Mutations in a nanobody designed against bacteriophage Gp15

The target was the bacteriophage Gp15 protein from Bacillota.

Target sequence: MFNVLLDKLPTEYEGFPIDSDFQTGIQLWQILEDETLSNYEKNEMCRELLFLDKDEEGNPIELPDIGVALKGVQWFLSEWYKDRTDGEDNSRVMDYDIDQWRIYSAFRTQYGINLNTDKLHFWEFMGLLNTLNECAFTRIAGIRQQKFTKNMSQDERKALKKIKERYALAEEEENSDADEEAIDTFMKYVKQGN

Starting nanobody, numbered sequentially along the chain: QVQLQESGGGLVQAGGSLRLSCAVSGSTVSDYDMDWYRQAPGKQRELVASLKKSGKTDYADSVKGRFTITRDNAKNTVYLQMNSLKPEDTAVYYCHAWFLSGGFFPLFDFYWGQGTQVTVSS

Modelled complex:
């Protein structure tokens, strides 16, 4: 059982070397979510993306068969976090294209990490992403996840519906100061009402 | 607990037909992308047919026109209809289901059946 405090971050799966950079993990998710790709295309693209086809000397190495490869992809995307959760909302709360500047800025300001230039293992990235202090990204993700409750007034429900609609679409403007101020005001209201 | 149970394998003459079944328990079949894989002795496992949640299907070139993947939501079961079988279709056939969720703690998970043997004789 992996423990980041005790174990080294992995660079291989079942003896097959991998590209463990955080960008690999981002691209794997985007491939798996892409409804325009066939499952055959997803399988092959994910195998080729995660597993290295050359060793450190540049010699070709054989990729794992697709059964091993898919287990490796699942392990790479999920094993960094082994806790449950059957109570979690399965709806989508983030998008690496739409939220790119919010995530970049959060890592820059909270950790001093430049995601554009720094090397970062995917499991480190996911751990840090999921432990961010409050910021524009976490507030918007929280709005997308927020459920309507029976304790909300009609005005609260209308306000929540309106702001959820603003951030629910695939296309979202990044890091607008006006949007952040609106979100901050709304979040104070929702916290009081919930 | 999601479980997949294959059935319908067996011995068949070349040119014959079989229908494989994959019964899903512990969840609703329409929530998953469902695939059939096969593995011949000494070979790597290969994708044979896929059925997305949307209903879109895709097939390996070697089986196009001969195999059909379908879903019966009422029976919570996925089928692989295999026609015009050839000796090279001899393999263990595996049902595979996978699920993707995009929450804060995104889930990617998949389930394999135990497999069912298909043997095509000359």
């Amino acid at each position: 059982m992996f423990n980041v405090l005790l174990d080294k971050l992995p660079t291989e799966y079942e003896g097959f070397p991998i590209d463990s950079d955080f960008q690999t993990g981002i691209q794997l998710w985007q491939i798996l979510e892409d409804e325009t790709l066939s499952n055959y295309e997803k399988n092959e693209m994910c195998r080729e993306l995660l597993f290295l086809d050359k060793d450190e000397e540049g010699n070709p190495i054989e990729l794992p068969d697709i059964g091993v490869a898919l287990k490796g992809v699942q392990w790479f995307l999920s094993e960094w976090y082994k806790d449950r959760t059957d109570g979690e909302d399965n709806s989508r709360v983030m998008d690496y294209d739409i939220d790119q500047w919010r995530i970049y800025s959060a890592f820059r300001t909270q950790y001093g990490i430049n995601l554009n230039t720094d090397k970062l293992h995917f499991w480190e990235f996911m751990g840090l992403l999921n432990t961010l202090n409050e910021c524009a990204f976490t507030r918007i993700a929280g709005i997308r996840q927020q459920k309507f409750t029976k304790n909300m007034s009609q005005d609260e429900r209308k306000a929540l519906k309106k702001i959820k609609e603003r951030y629910a679409l695939a296309e979202e403007e990044e890091n607008s100061d006006a949007d952040e101020e609106a979100i901050d005001t709304f979040m104070k209201y929702v916290k009081q009402g919930n | 607990q999601v479980q997949l149970q294959e059935s319908g394998g067996g011995l068949v003459q070349a040119g014959g037909s079989l229908r494989l079944s994959c019964a899903v328990s512990g969840s609703t079949v329409s929530d998953y992308d469902m695939d059939w894989y096969r593995q011949a002795p000494g070979k790597q496992r290969e994708l044979v047919a896929s059925l997305k949640k949307s209903g879109k299907t895709d097939y390996a070139d070697s089986v196009k026109g001969r195999f059909t993947i379908t879903r019966d939501n009422a029976k919570n079961t996925v089928y692989l209809q295999m026609n015009s079988l050839k000796p090279e279709d001899t393999a263990v056939y595996y049902c595979h289901a996978w699920f993707l969720s995009g929450g804060f703690f995104p889930l990617f998970d998949f389930y394999w059946g135990q497999g069912t043997q298909v043997t095509v004789s000359s």

The structures and binding outcomes described here were all computed, not measured.

The first mutant, W98Q+L100I in CDR3, ranked higher than the starting design. W98 had packed against target L32, N39 and K42, whereas Q98 kept the N39 contact and hydrogen bonded to target N43. I100 retained target L32 but lost the contacts L100 had made with W29 and E33. An amide may suit the target's two asparagines better than a bulky ring, although the mutations were not tested separately. This mutant became the parent.

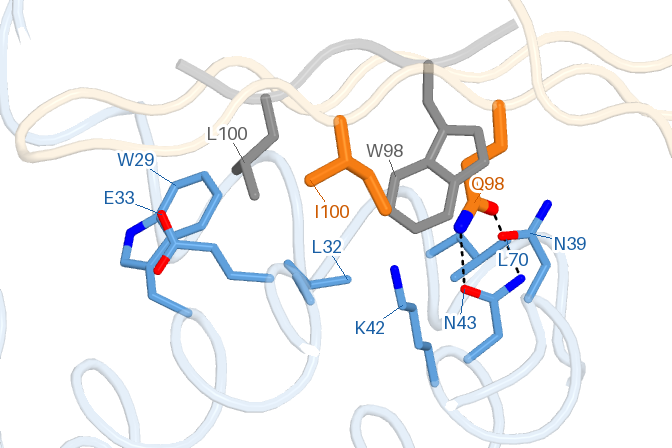
W98Q+L100I with target W29, L32, E33, N39, K42 and N43; old side chains are gray, new ones orange and target residues blue. Throughout, dashed lines are the polar contacts of just the one model drawn; the text goes by what most predictions agree on, which may be fewer bonds.

Predicted affinity increased again with F99R in CDR3. Neither side chain touched the target consistently, so direct contacts did not explain the gain. Elsewhere, binder K52 formed a salt bridge with target E35, while binder D109 lost its hydrogen bond to target Q74. R99 was carried forward.

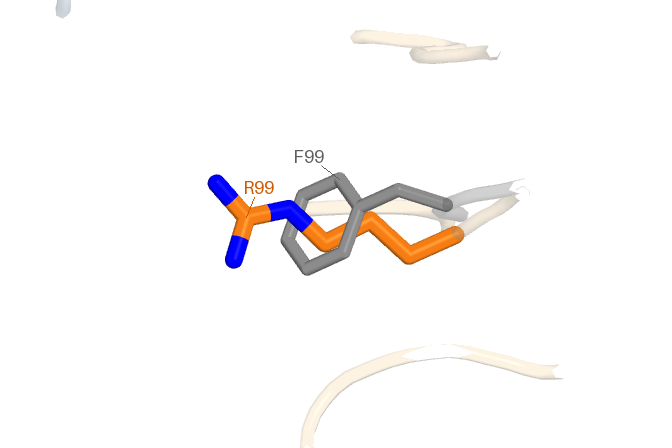
F99R, with no target residue close enough to be drawn.

With D109N in CDR3, computed binding went down. The aspartate had only grazed target Q74, and the asparagine did little more at Q74 and D86. Binder F104 lost its packing against target L129 and N130, while binder D33 gained a salt bridge with target K42. Any cost of removing the charge was probably indirect, and D109 stayed.

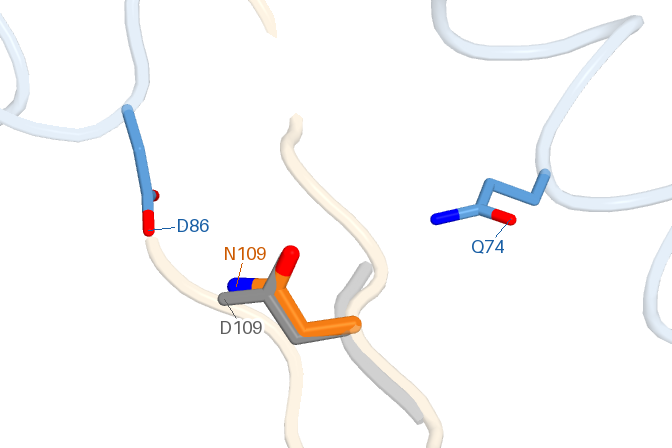
D109N with target Q74 and D86.

The CDR3 double mutant I100T+P106T ranked lower than the parent. Both positions still touched target W29 and T106 added a hydrogen bond to target E33, but position 100 lost target L32. The salt bridge from binder K52 to target E35 also disappeared. Reduced hydrophobic packing or the loss of proline's rigidity could have been responsible, and neither mutation was kept.

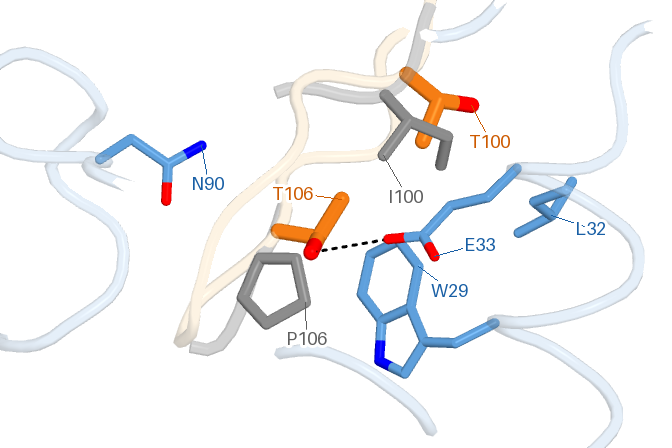
I100T+P106T with target W29, L32, E33 and N90.

Q98W+F104Y, also in CDR3, decreased predicted affinity. The restored tryptophan regained target L32, N39 and K42 at the expense of the hydrogen bond to N43. F104 had packed against target V93, L129, N130 and F137, but Y104 packed only on A141. That largely nonpolar patch may accommodate a hydroxyl poorly, though either mutation could have caused the decline. The parent was retained.

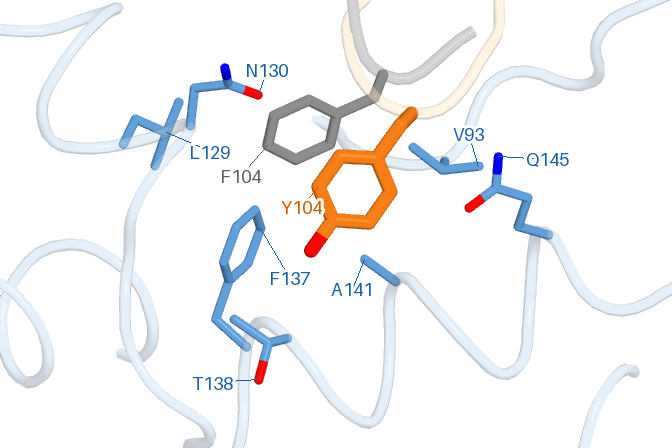
F104Y with target V93, L129, N130, F137 and A141.

Computed binding went down when S50H was introduced in CDR2. The serine had been in marginal contact with target N39, and the histidine packed against both S38 and N39. Nearby binder K52 lost its salt bridge with target E35, suggesting that the larger ring disturbed its surroundings. S50 remained.

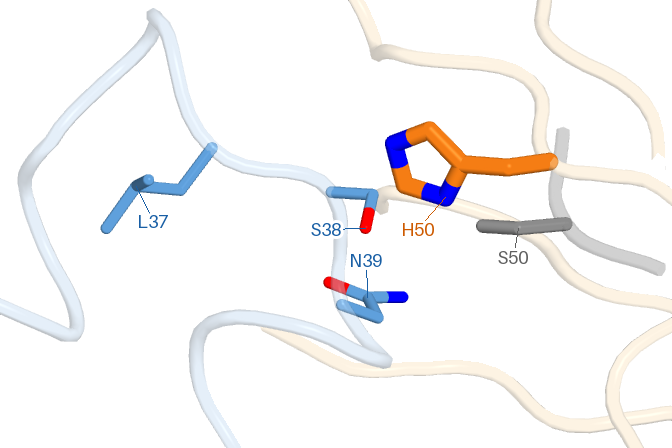
S50H with target L37, S38 and N39.

K52D+G102T left predicted affinity about the same. In CDR2, K52 had formed the salt bridge with target E35 and a hydrogen bond to the target L37 backbone, while lying near the like charge of target K42. D52 made no lasting contact. In CDR3, T102 packed against target R92, which the glycine had only brushed, and framework R45 gained a salt bridge with target D65. Gains and losses may have cancelled, and the parent was unchanged.

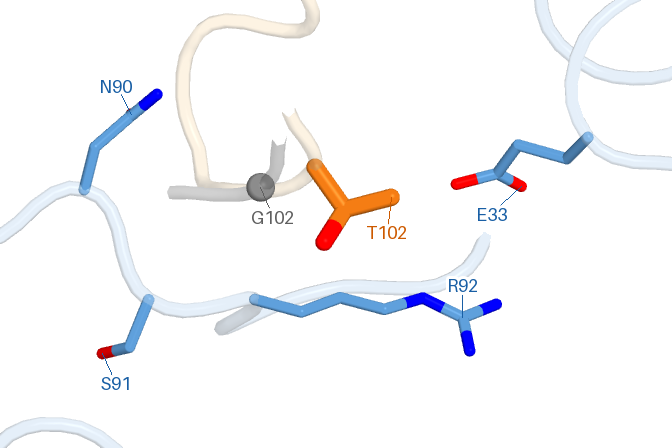
G102T with target E33, N90, S91 and R92.

The CDR2 mutant D58T ranked about level with the parent and was not adopted. Both side chains made only glancing contact with target S38, so the charge there appeared to matter little. Binder G103 lost a backbone hydrogen bond to target S91, and binder F104 lost contact with target L129, without a clear penalty.

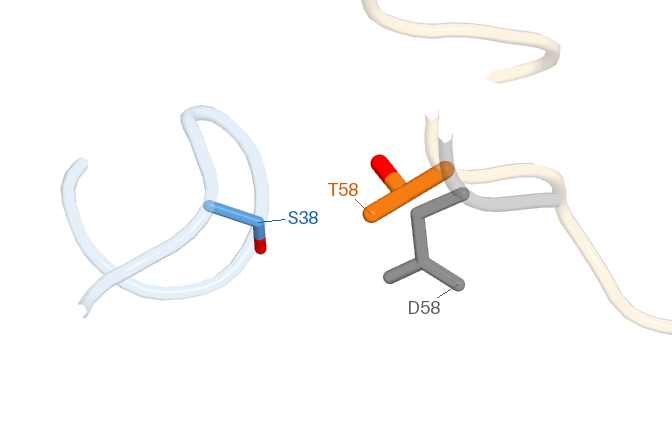
D58T with target S38.

Predicted affinity decreased with G102N in CDR3. Where the glycine had skimmed the target loop from D89 to R92, the asparagine hydrogen bonded to target W29 and E33, packed against W29 and R92, and made a backbone hydrogen bond with V93. Binder F104 lost target L129, but the mostly richer contacts did not account for the result. G102 was kept.

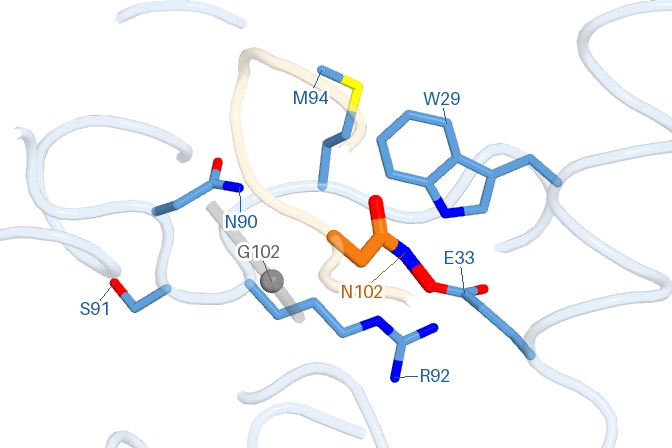
G102N with target W29, E33, R92 and neighboring residues.

G103V+F108Q in CDR3 ranked far lower, and no reliable binding pose was obtained. In the parent, G103 had made a backbone hydrogen bond with target S91, and F108 had packed against target W29, L32, L70, V73 and Q74. A polar glutamine would be expected to suit that hydrophobic surface poorly, and valine could restrict a turn that glycine allows. The two effects could not be separated, and both mutations were discarded.

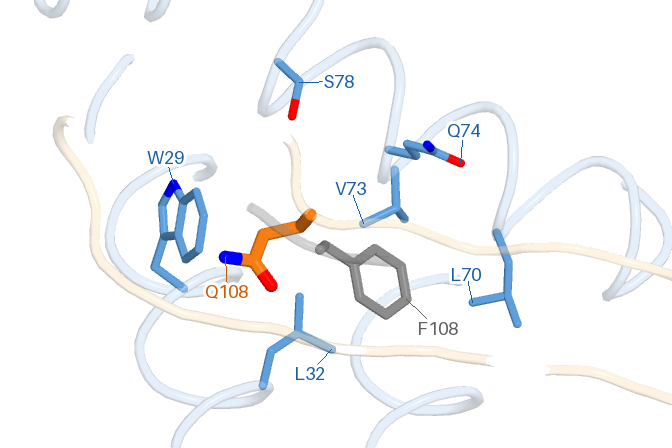
F108Q with target W29, L32, L70, V73, Q74 and S78.

Computed binding went up with F104L in CDR3. Like the phenylalanine, the leucine packed against target L129 and F137, but it contacted M94 in place of V93 and made a backbone hydrogen bond to N130. The backbones of binder G103 and F105 also gained hydrogen bonds to target N90. A smaller hydrophobic side chain may have let the loop settle more closely. This mutant became the parent.

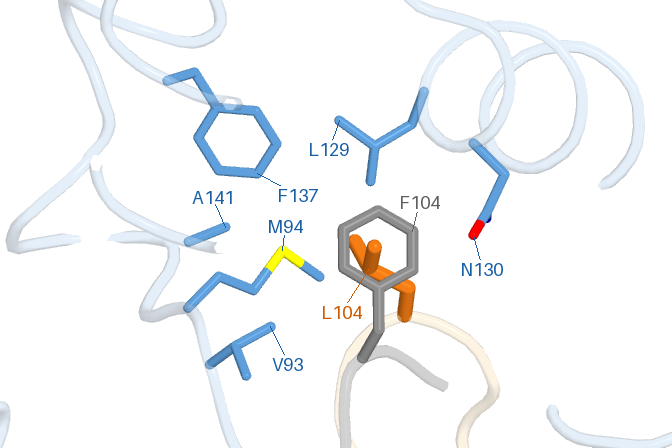
F104L with target V93, M94, L129, N130 and F137.

P106F in CDR3 caused a large decrease in predicted affinity. The proline had packed against target W29 and M126, with a backbone hydrogen bond to S78. The phenylalanine instead contacted target W29, L32 and L77, and the bonds from binder G103 and F105 to target N90 were lost. Proline probably helped to shape the loop, a reading consistent with the earlier mutant containing P106T. It was retained.

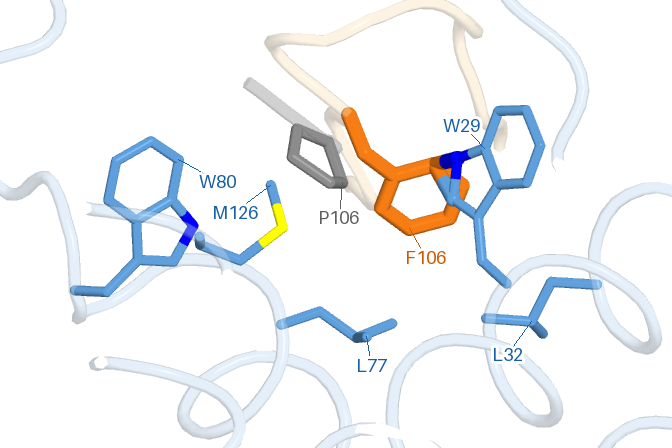
P106F with target W29, L32, L77, W80 and M126.

The CDR3 mutant S101D ranked lower and was dropped. Neither residue made a persistent target contact. Binder L104 lost its packing against target L129, but the contacts offered no clear explanation beyond a possible shift of the loop.

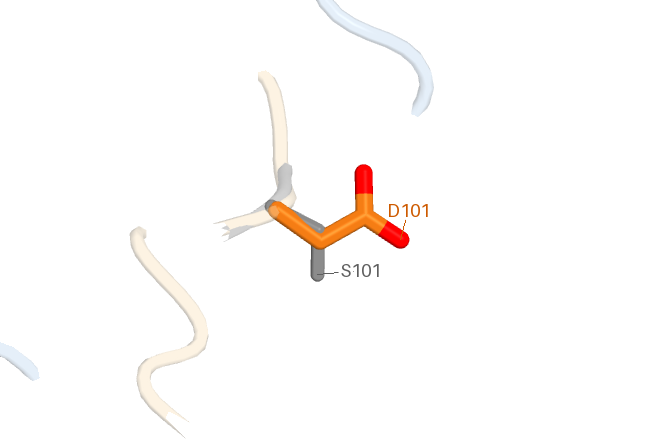
S101D, with no target residue close enough to be drawn.

With D33L in CDR1, computed binding went down sharply. D33 had formed a salt bridge with target K42 and a backbone hydrogen bond to target N39, whereas the leucine merely packed against N39. Binder K52 also lost its hydrogen bond to the target L37 backbone. A nonpolar residue seemed poorly matched to this charged, polar region, and D33 stayed.

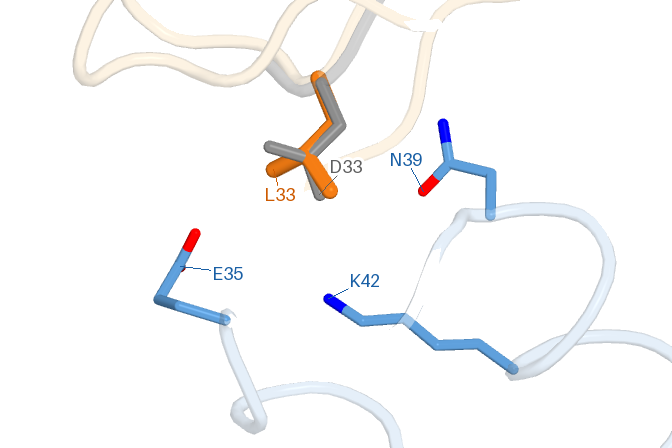
D33L with target E35, N39 and K42.

S101W ranked far below the parent. Unlike the serine, the tryptophan reached the target, packing against G87 and N90. However, binder G103 lost a hydrogen bond to target N90, and binder L104 lost its contacts with target L129 and N130. Together with S101D, this suggested that the loop sat best with a small, neutral residue here, and S101 was kept.

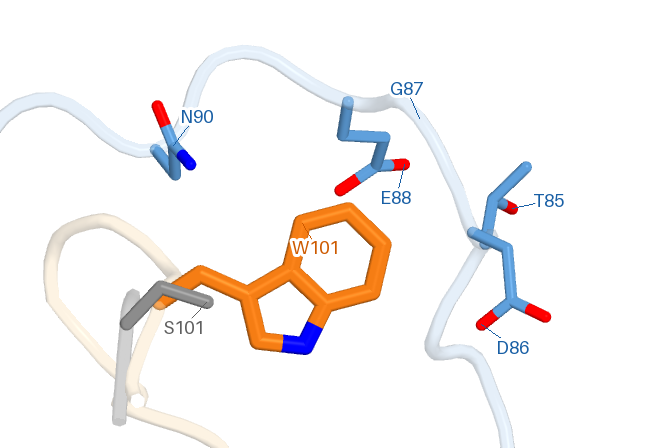
S101W with target G87, N90 and neighboring residues.

Predicted affinity decreased for F105W in CDR3. The tryptophan preserved the phenylalanine's packing against target W80, Y81 and N130 and added a hydrogen bond to N130. Backbone bonds to target N90 from this position and from binder G103 were lost, as were the contacts of binder Q98 with target N39. The larger ring may have displaced the loop, and the mutation was not retained.

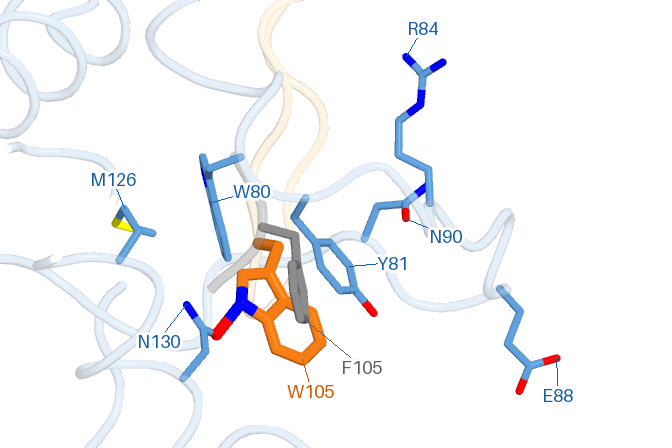
F105W with target W80, Y81, N90 and N130.

F110N in CDR3 increased predicted affinity. F110 had packed against target L70, K71 and Q74. The asparagine still touched L70, hydrogen bonded to its backbone and to Q74, and made bonds through its own backbone to K71 and Q74. Framework Y37 gained contacts with target N43 and I66, although binder D33 lost its salt bridge and binder Q98 its contacts with target N39. This stretch of target helix appeared to favor hydrogen bonding over aromatic packing, and the mutant became the parent.

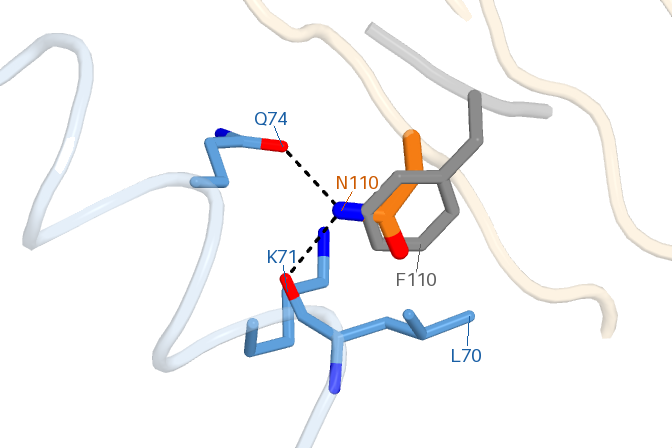
F110N with target L70, K71 and Q74.

Computed binding went down with L104F+L107V in CDR3. L104 had packed against target V93, M94, L129 and F137 and bonded to N130, but the phenylalanine kept only V93. Binder F105 shifted onto target M94, M126 and L129, losing Y81 and its bond to N90. Position 107 stayed at the fringe of target W29 and S78. The result agreed with the earlier preference for leucine at 104, although L107V may have contributed. Neither mutation was kept.

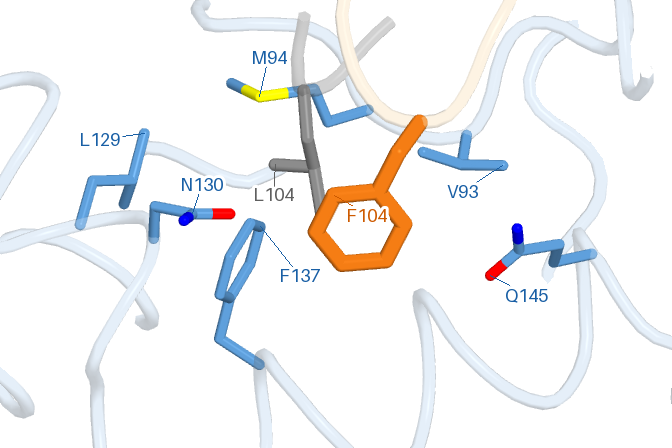
L104F with target V93, M94, L129, N130 and F137.

The best design overall carried W98Q, F99R, L100I, F104L and F110N. It ranked far higher than the starting nanobody, and its interface was predicted with confidence.

Final sequence: QVQLQESGGGLVQAGGSLRLSCAVSGSTVSDYDMDWYRQAPGKQRELVASLKKSGKTDYADSVKGRFTITRDNAKNTVYLQMNSLKPEDTAVYYCHAQRISGGLFPLFDNYWGQGTQVTVSS

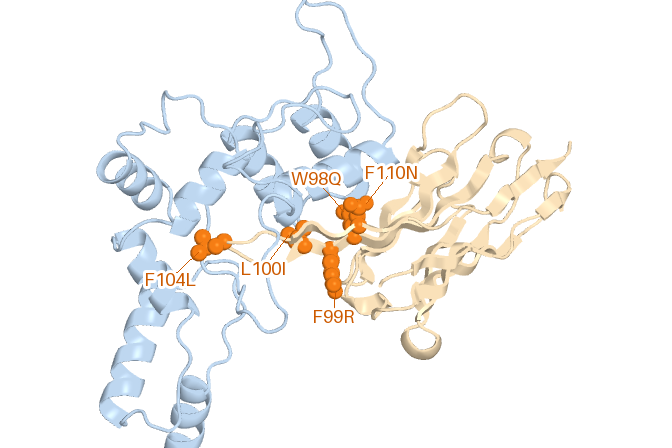
The final complex, with the target in pale blue, the binder in pale orange and side chains that differ from the start as orange spheres.

The predictions favored a hydrophobic CDR3 with side chains of well-matched size. Binder I100, P106 and F108 covered the target surface around W29, L32, V73 and M126, and binder F105 lay against target W80 and Y81. At 104, leucine suited the target patch of V93, M94, L129 and F137 better than phenylalanine. Small residues at binder 101 to 103 accompanied backbone bonding to target N90.

Around this core, the predictions favored polar residues: asparagine at binder 110 beside target L70, K71 and Q74, aspartate at 33 near target N39 and K42, and probably glutamine at 98 facing target N43. Binder D35, Y37, R45, L47 and K52 completed the interface along target E35 to N43 and at D65 and I66. R99 and D109 were preferred despite little direct contact. The changes to avoid were larger rings at binder 50, 101, 105 and 106, aspartate at 101, asparagine at 102, leucine at 33 and, less certainly, polar replacements at 100, 106 and 108. Extra contacts at one position often came with lower predicted affinity when the rest of the interface lost its own.